Scientist: The target is a bacterial ASCH domain-containing protein: MDHGPDAMIALSIRQPYIELILRGIKKIEYRTRPTRRRERVYLYASTILADDPQSWAHLGLDPDELTRGRLVGTVEIVDCTGAPGDYQWRLARPERLAQPIRPLKRPQPMFFYPF

The starting binder is a nanobody, numbered sequentially along its chain: QVQLVESGGSLVQPGGSLRLSCAASGRTDSIDVMGWFRQAPGKEREFVAAIILLDGVINYADSAKGRFTLSRDNTKNTVYLQMNSLKPDDTAVYYCAAINFNTPGSPGGPPTYWGQGTQVTVSS

Colleague: All the structures and outcomes here are computational predictions about the interface, not measurements.

Scientist: The binder's Asn59, in CDR2, hydrogen-bonds to the backbone of target His58 and rests against His58 and Gly60. Can I order alanine in its place without worrying about losing binding?

Colleague: No, predicted binding drops. This candidate has no reliable pose, so I can only infer that removing the amide costs a useful backbone bond.

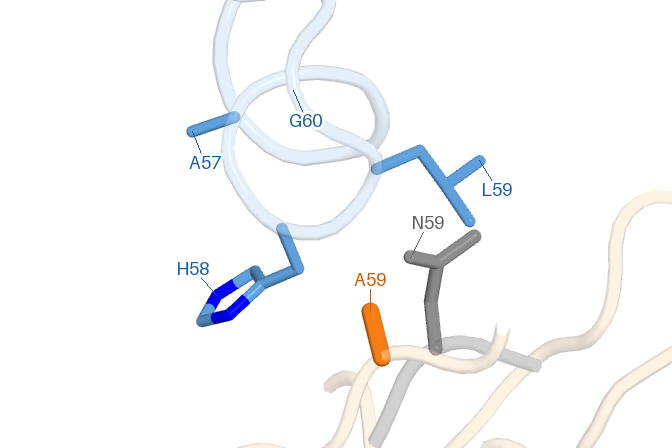
Alanine (orange) in place of binder Asn59 (gray), with target Ala57, His58, Leu59 and Gly60 in blue. The close-ups each come from a single predicted structure, whose polar contacts are dashed; a bond that most other predictions lack is treated as absent in the text.

Scientist: Say we engineer leucine in place of that same Asn59. Gain, loss, or no real change?

Colleague: A predicted loss, again with an uncertain placement. Leucine is close to asparagine in size, so bulk alone seems a poor substitute for the amide.

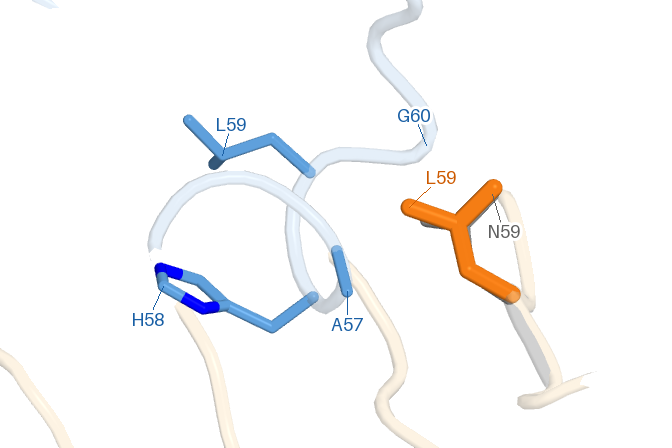
Leucine in place of binder Asn59, overlaid on the earlier pose near target His58 and Gly60.

Scientist: Does valine in place of Asn59 weaken the interaction?

Colleague: No, the modelled strength is essentially unaffected, but the binder shifts. Valine meets target Leu59, binder Val33 reaches target Trp56 and Leu59, and binder Phe37 reaches Trp56. These gains may offset contacts lost with target Ala57 and His58. The starting sequence remains the best design so far.

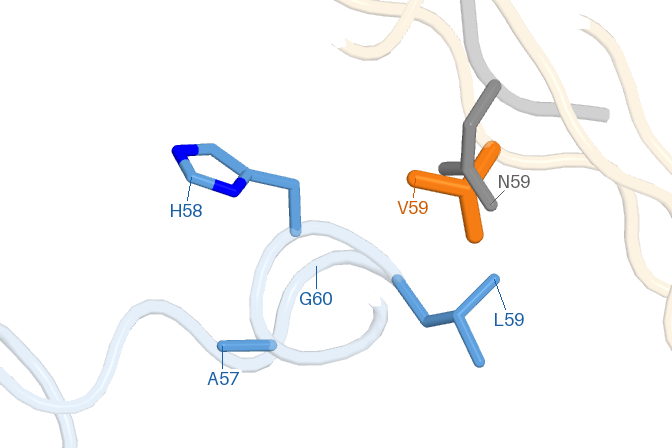
Valine in place of binder Asn59, near target His58, Leu59 and Gly60.

Scientist: In CDR3, Phe101 nestles against target Leu20, Ile25 and Leu59. Can I order tyrosine in its place without losing binding?

Colleague: Yes, predicted binding improves greatly. Tyrosine keeps those contacts and hydrogen-bonds to target His58, so it probably adds a polar anchor while still covering the hydrophobic patch. Binder Asn59 also gains a bond to the backbone of target Leu59, though binder Ala50 leaves His58. This becomes the best design so far.

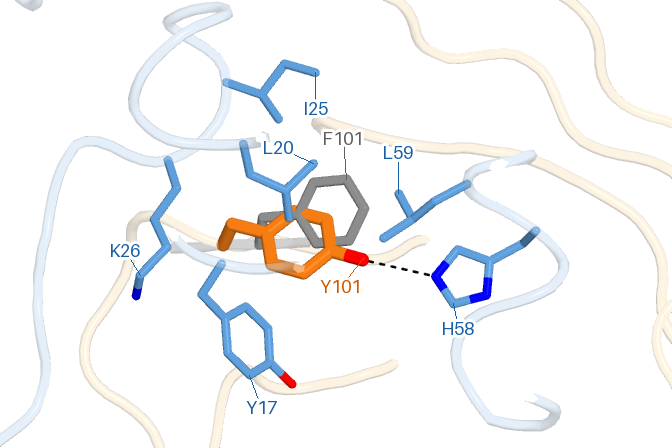
Tyrosine in place of binder Phe101, among target Leu20, Ile25, His58 and Leu59.

Scientist: With Tyr101 present, Asn59 bonds to the backbone of target His58 and Leu59 and touches Gly60. Say we put valine in place of Asn59 now. Gain, loss, or no real change?

Colleague: A large predicted loss, with no dependable pose. Perhaps the shift that accommodated valine earlier is incompatible with the tyrosine's bond. A change tolerated in one sequence can be costly in another.

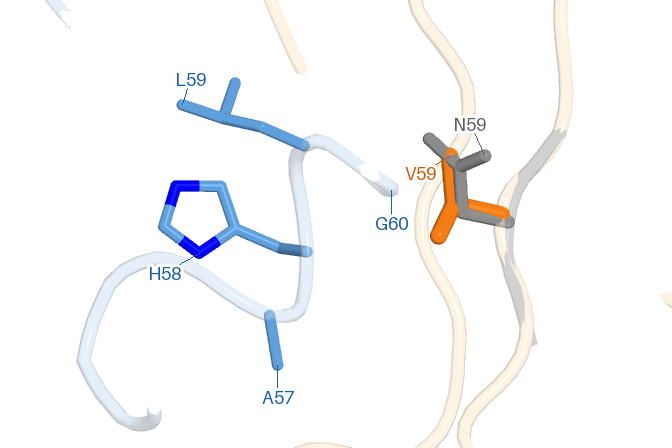
Valine in place of binder Asn59, overlaid on the earlier pose beside target His58, Leu59 and Gly60.

Scientist: Tyr101 covers the hydrophobic patch and bonds to target His58. Does histidine in its place weaken the interaction?

Colleague: Yes, the modelled interaction weakens sharply. Histidine keeps the bond and touches target Leu20 and Leu59, but loses Ile25. The bond apparently cannot make up for a smaller, more polar ring.

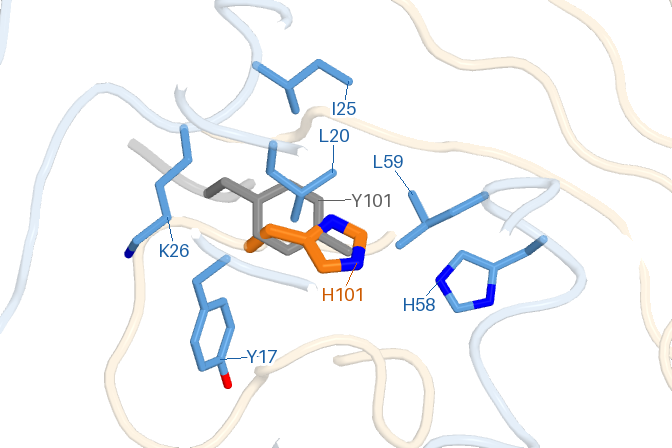
Histidine in place of binder Tyr101, with target Leu20, Ile25, His58 and Leu59.

Scientist: Leu54, in CDR2, leans on target Ile25. Can I order methionine in its place without sacrificing binding?

Colleague: Yes, binding is expected to hold steady. Methionine touches Ile25 and also target Gly24, suggesting that either hydrophobic side chain serves here. Leu54 stays.

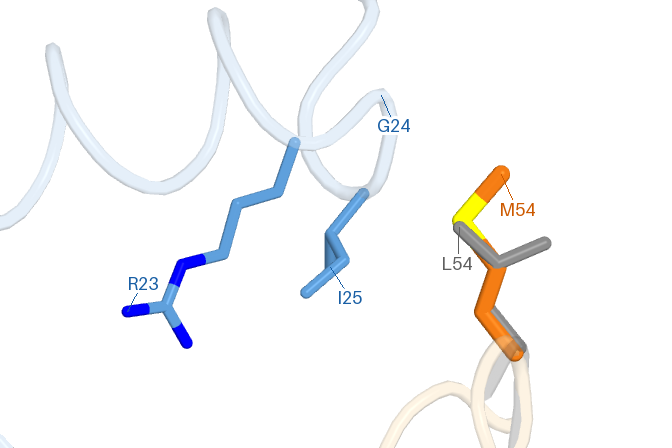
Methionine in place of binder Leu54, near target Arg23, Gly24 and Ile25.

Scientist: Pro104, in CDR3, lies against target Gln88. Say we engineer leucine in its place. Gain, loss, or neither?

Colleague: No real change is predicted. Leucine contacts target Tyr30 and Asp86, and its backbone bonds to Tyr30, while binder Tyr101 loses touch with target Ile25. These effects may cancel, and the change is not kept.

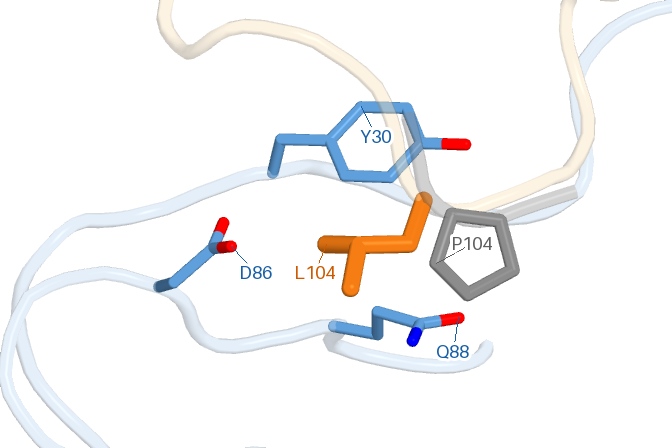
Leucine in place of binder Pro104, with target Tyr30, Asp86 and Gln88.

Scientist: Back at the hydrophobic patch beside target His58, does lysine in place of Tyr101 weaken the interaction?

Colleague: Yes, severely, in the prediction. There is no trustworthy pose to inspect, but a flexible, charged side chain is probably ill suited to a surface of leucines and isoleucine.

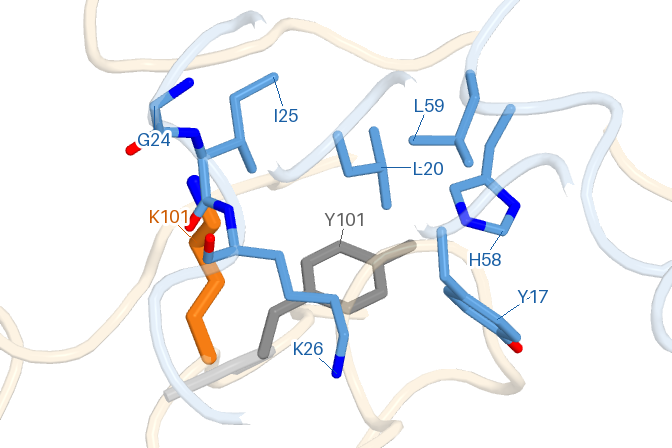
Lysine in place of binder Tyr101, overlaid on the earlier pose among target Leu20, Ile25, His58 and Leu59.

Scientist: Can I order lysine in place of Pro104, the neighbor of target Gln88, without worrying about binding?

Colleague: Yes, binding is predicted to improve. Lysine lies against target Tyr30 and forms a salt bridge with Asp86. Leucine reaches the same residues without a net benefit, so the positive charge is the likely advantage. The best design so far now carries Tyr101 and Lys104.

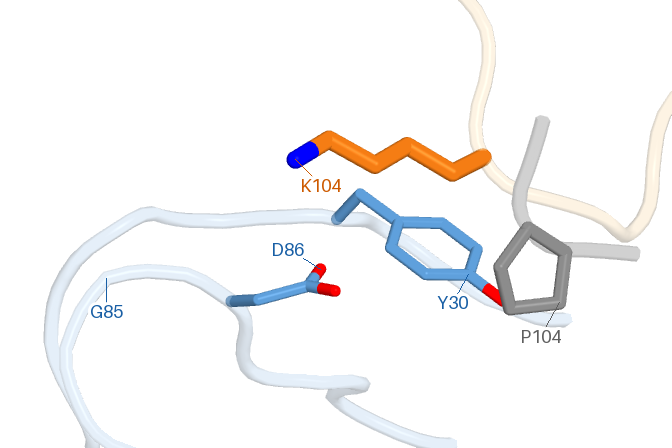
Lysine in place of binder Pro104, with the old binder overlaid on the new pose near target Tyr30 and Asp86.

Scientist: Asn102, in CDR3, hydrogen-bonds to the backbone of target Ile25, Lys27 and Ile28, and touches Lys26 and Ile28. Say we put leucine in its place. Gain, loss, or no real change?

Colleague: A large computed loss. Leucine touches Lys27, and the binder backbone at positions 102 and 103 bonds to target Tyr30. However, the amide's bonds vanish, along with the Lys104 salt bridge and a backbone bond from binder Gly108 to target Asp51. Asparagine probably helps position the whole loop.

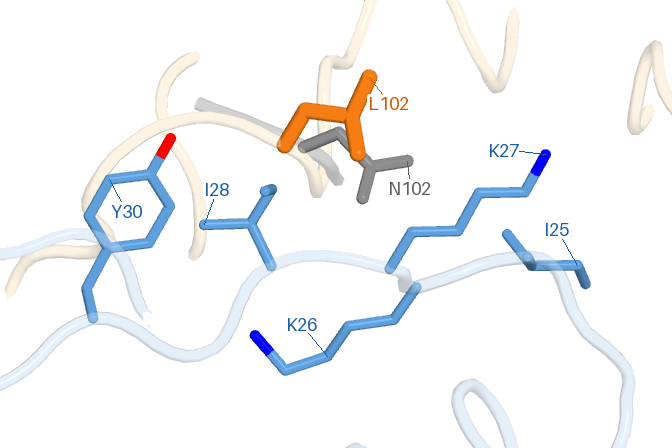
Leucine in place of binder Asn102, beside target Ile25, Lys27, Ile28 and Tyr30.

Scientist: Does aspartate in place of Asn102 weaken the interaction along that stretch of backbone?

Colleague: Yes, it weakens the predicted interaction. Aspartate retains bonds to target Lys27 and Ile28, adding a salt bridge with Lys27 and a backbone bond to Tyr30, but loses the Ile25 bond. Asparagine can both donate and accept hydrogen bonds, whereas a carboxylate only accepts, which may explain the drop.

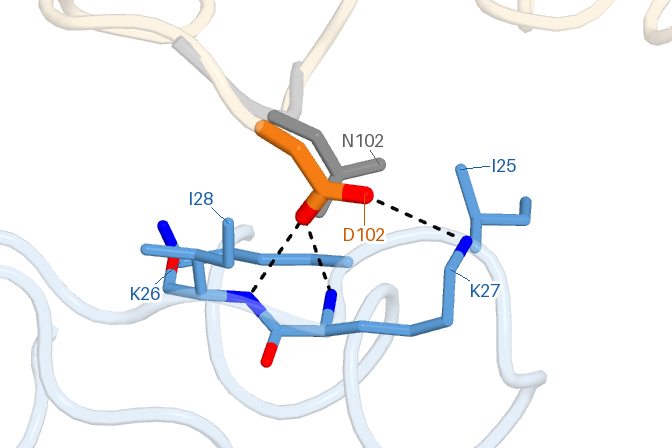
Aspartate in place of binder Asn102, beside target Ile25, Lys26, Lys27 and Ile28.

Scientist: Val57, in CDR2, makes no lasting contact with the target. Can I order threonine in its place without losing binding?

Colleague: Yes, predicted binding holds steady. Threonine makes no consistent contact either, which is probably why it matters so little. Val57 stays.

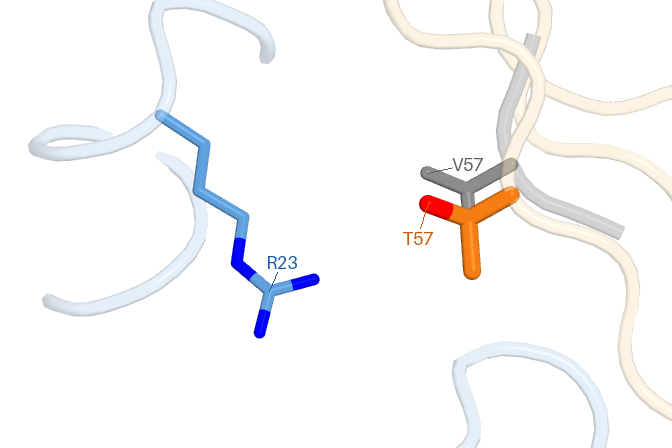
Threonine in place of binder Val57, shown with target Arg23.

Scientist: Asp32, in CDR1, sits against target Ile25. Say we engineer alanine in its place. Gain, loss, or neither?

Colleague: A predicted loss. Alanine only grazes Ile25. Binder Asn59 gains contact with target His58 but loses its bond to Leu59, and binder Gly108 loses its bond to target Asp51. The longer side chain may help seat the binder.

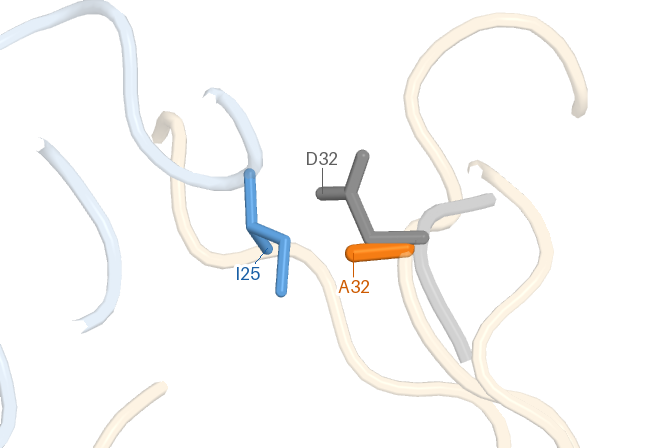
Alanine in place of binder Asp32, next to target Ile25.

Scientist: Does tyrosine in place of Asn102, with its bonds to the target backbone, weaken the interaction?

Colleague: Yes, the computed interaction is far weaker, and no convincing pose emerges. A bulky ring presumably cannot reproduce the compact amide's bonding.

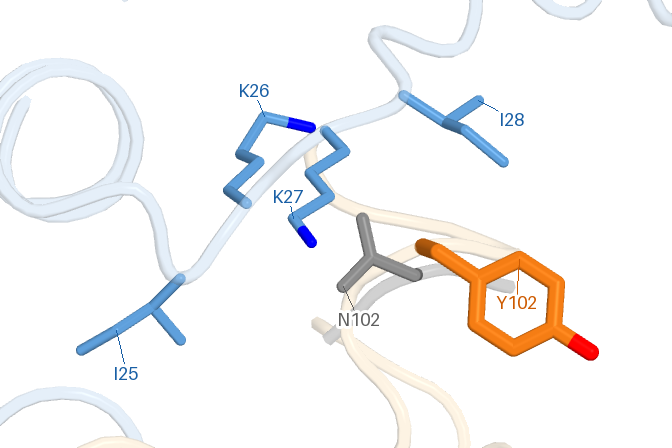
Tyrosine in place of binder Asn102, with target Ile25, Lys26, Lys27 and Ile28.

Scientist: Thr103, in CDR3, just brushes target Tyr30. Can I order serine in its place without giving up binding?

Colleague: Yes, binding is expected to improve, although serine also only brushes Tyr30. Elsewhere, binder Asn59 gains contact with target His58, and binder Gly108 loses its bond to target Asp51. These contacts don't explain the gain. Ser103 joins the best design so far.

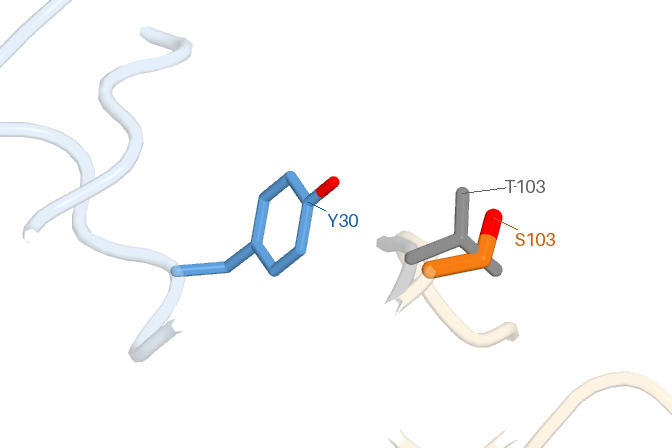
Serine in place of binder Thr103, near target Tyr30.

Scientist: Tyr101 now touches target Tyr17, Leu20 and Leu59 and bonds to His58. Say we put leucine in its place. Gain, loss, or no real change?

Colleague: A predicted loss. Leucine contacts target Ile25 and Leu59 but gives up Tyr17, Leu20 and the His58 bond. Other CDR3 residues gain contacts while CDR2 loses some. Hydrophobicity seems to supply only part of what tyrosine offers, and Tyr101 stays.

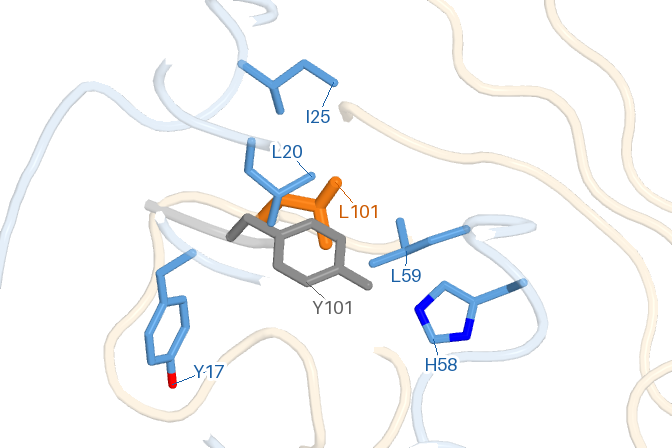
Leucine in place of binder Tyr101, among target Tyr17, Leu20, Ile25, His58 and Leu59.

Scientist: Which candidate is best overall?

Colleague: The one with tyrosine in place of Phe101, serine in place of Thr103 and lysine in place of Pro104. Its interface is confidently modelled, and its predicted binding is far better than the starting design's: QVQLVESGGSLVQPGGSLRLSCAASGRTDSIDVMGWFRQAPGKEREFVAAIILLDGVINYADSAKGRFTLSRDNTKNTVYLQMNSLKPDDTAVYYCAAINYNSKGSPGGPPTYWGQGTQVTVSS

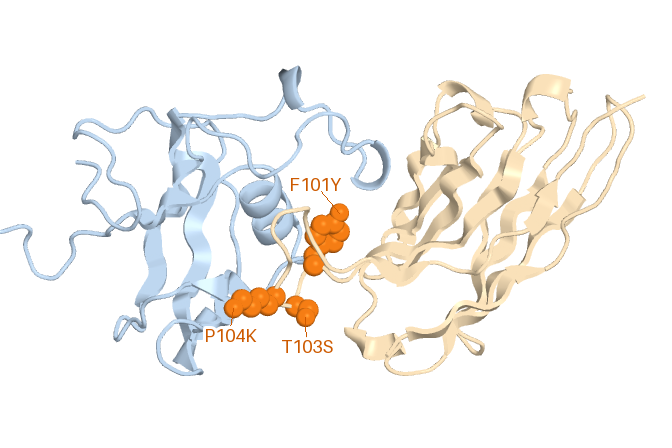
The final complex, with the target pale blue, the binder pale orange and side chains that differ from the start as orange spheres.

Scientist: So what does this target want from a binder?

Colleague: The predictions favor an interface led by CDR3. Position 101 does best with a large aromatic ring that covers the patch around target Leu20 and Leu59 and hydrogen-bonds to His58. Position 102 favors a small amide facing the target backbone from Ile25 to Ile28, and position 104 a positive charge reaching target Asp86. Serine is preferred to threonine at 103, for unclear reasons.

In support, the predictions favor keeping binder Asn59 on the backbone of target His58, with binder Asp32 and a leucine or methionine at 54 against target Ile25. They argue against histidine, lysine or leucine at 101, nonpolar replacements at 59, trimming Asp32 to alanine, and giving up the amide at 102, even in exchange for a salt bridge.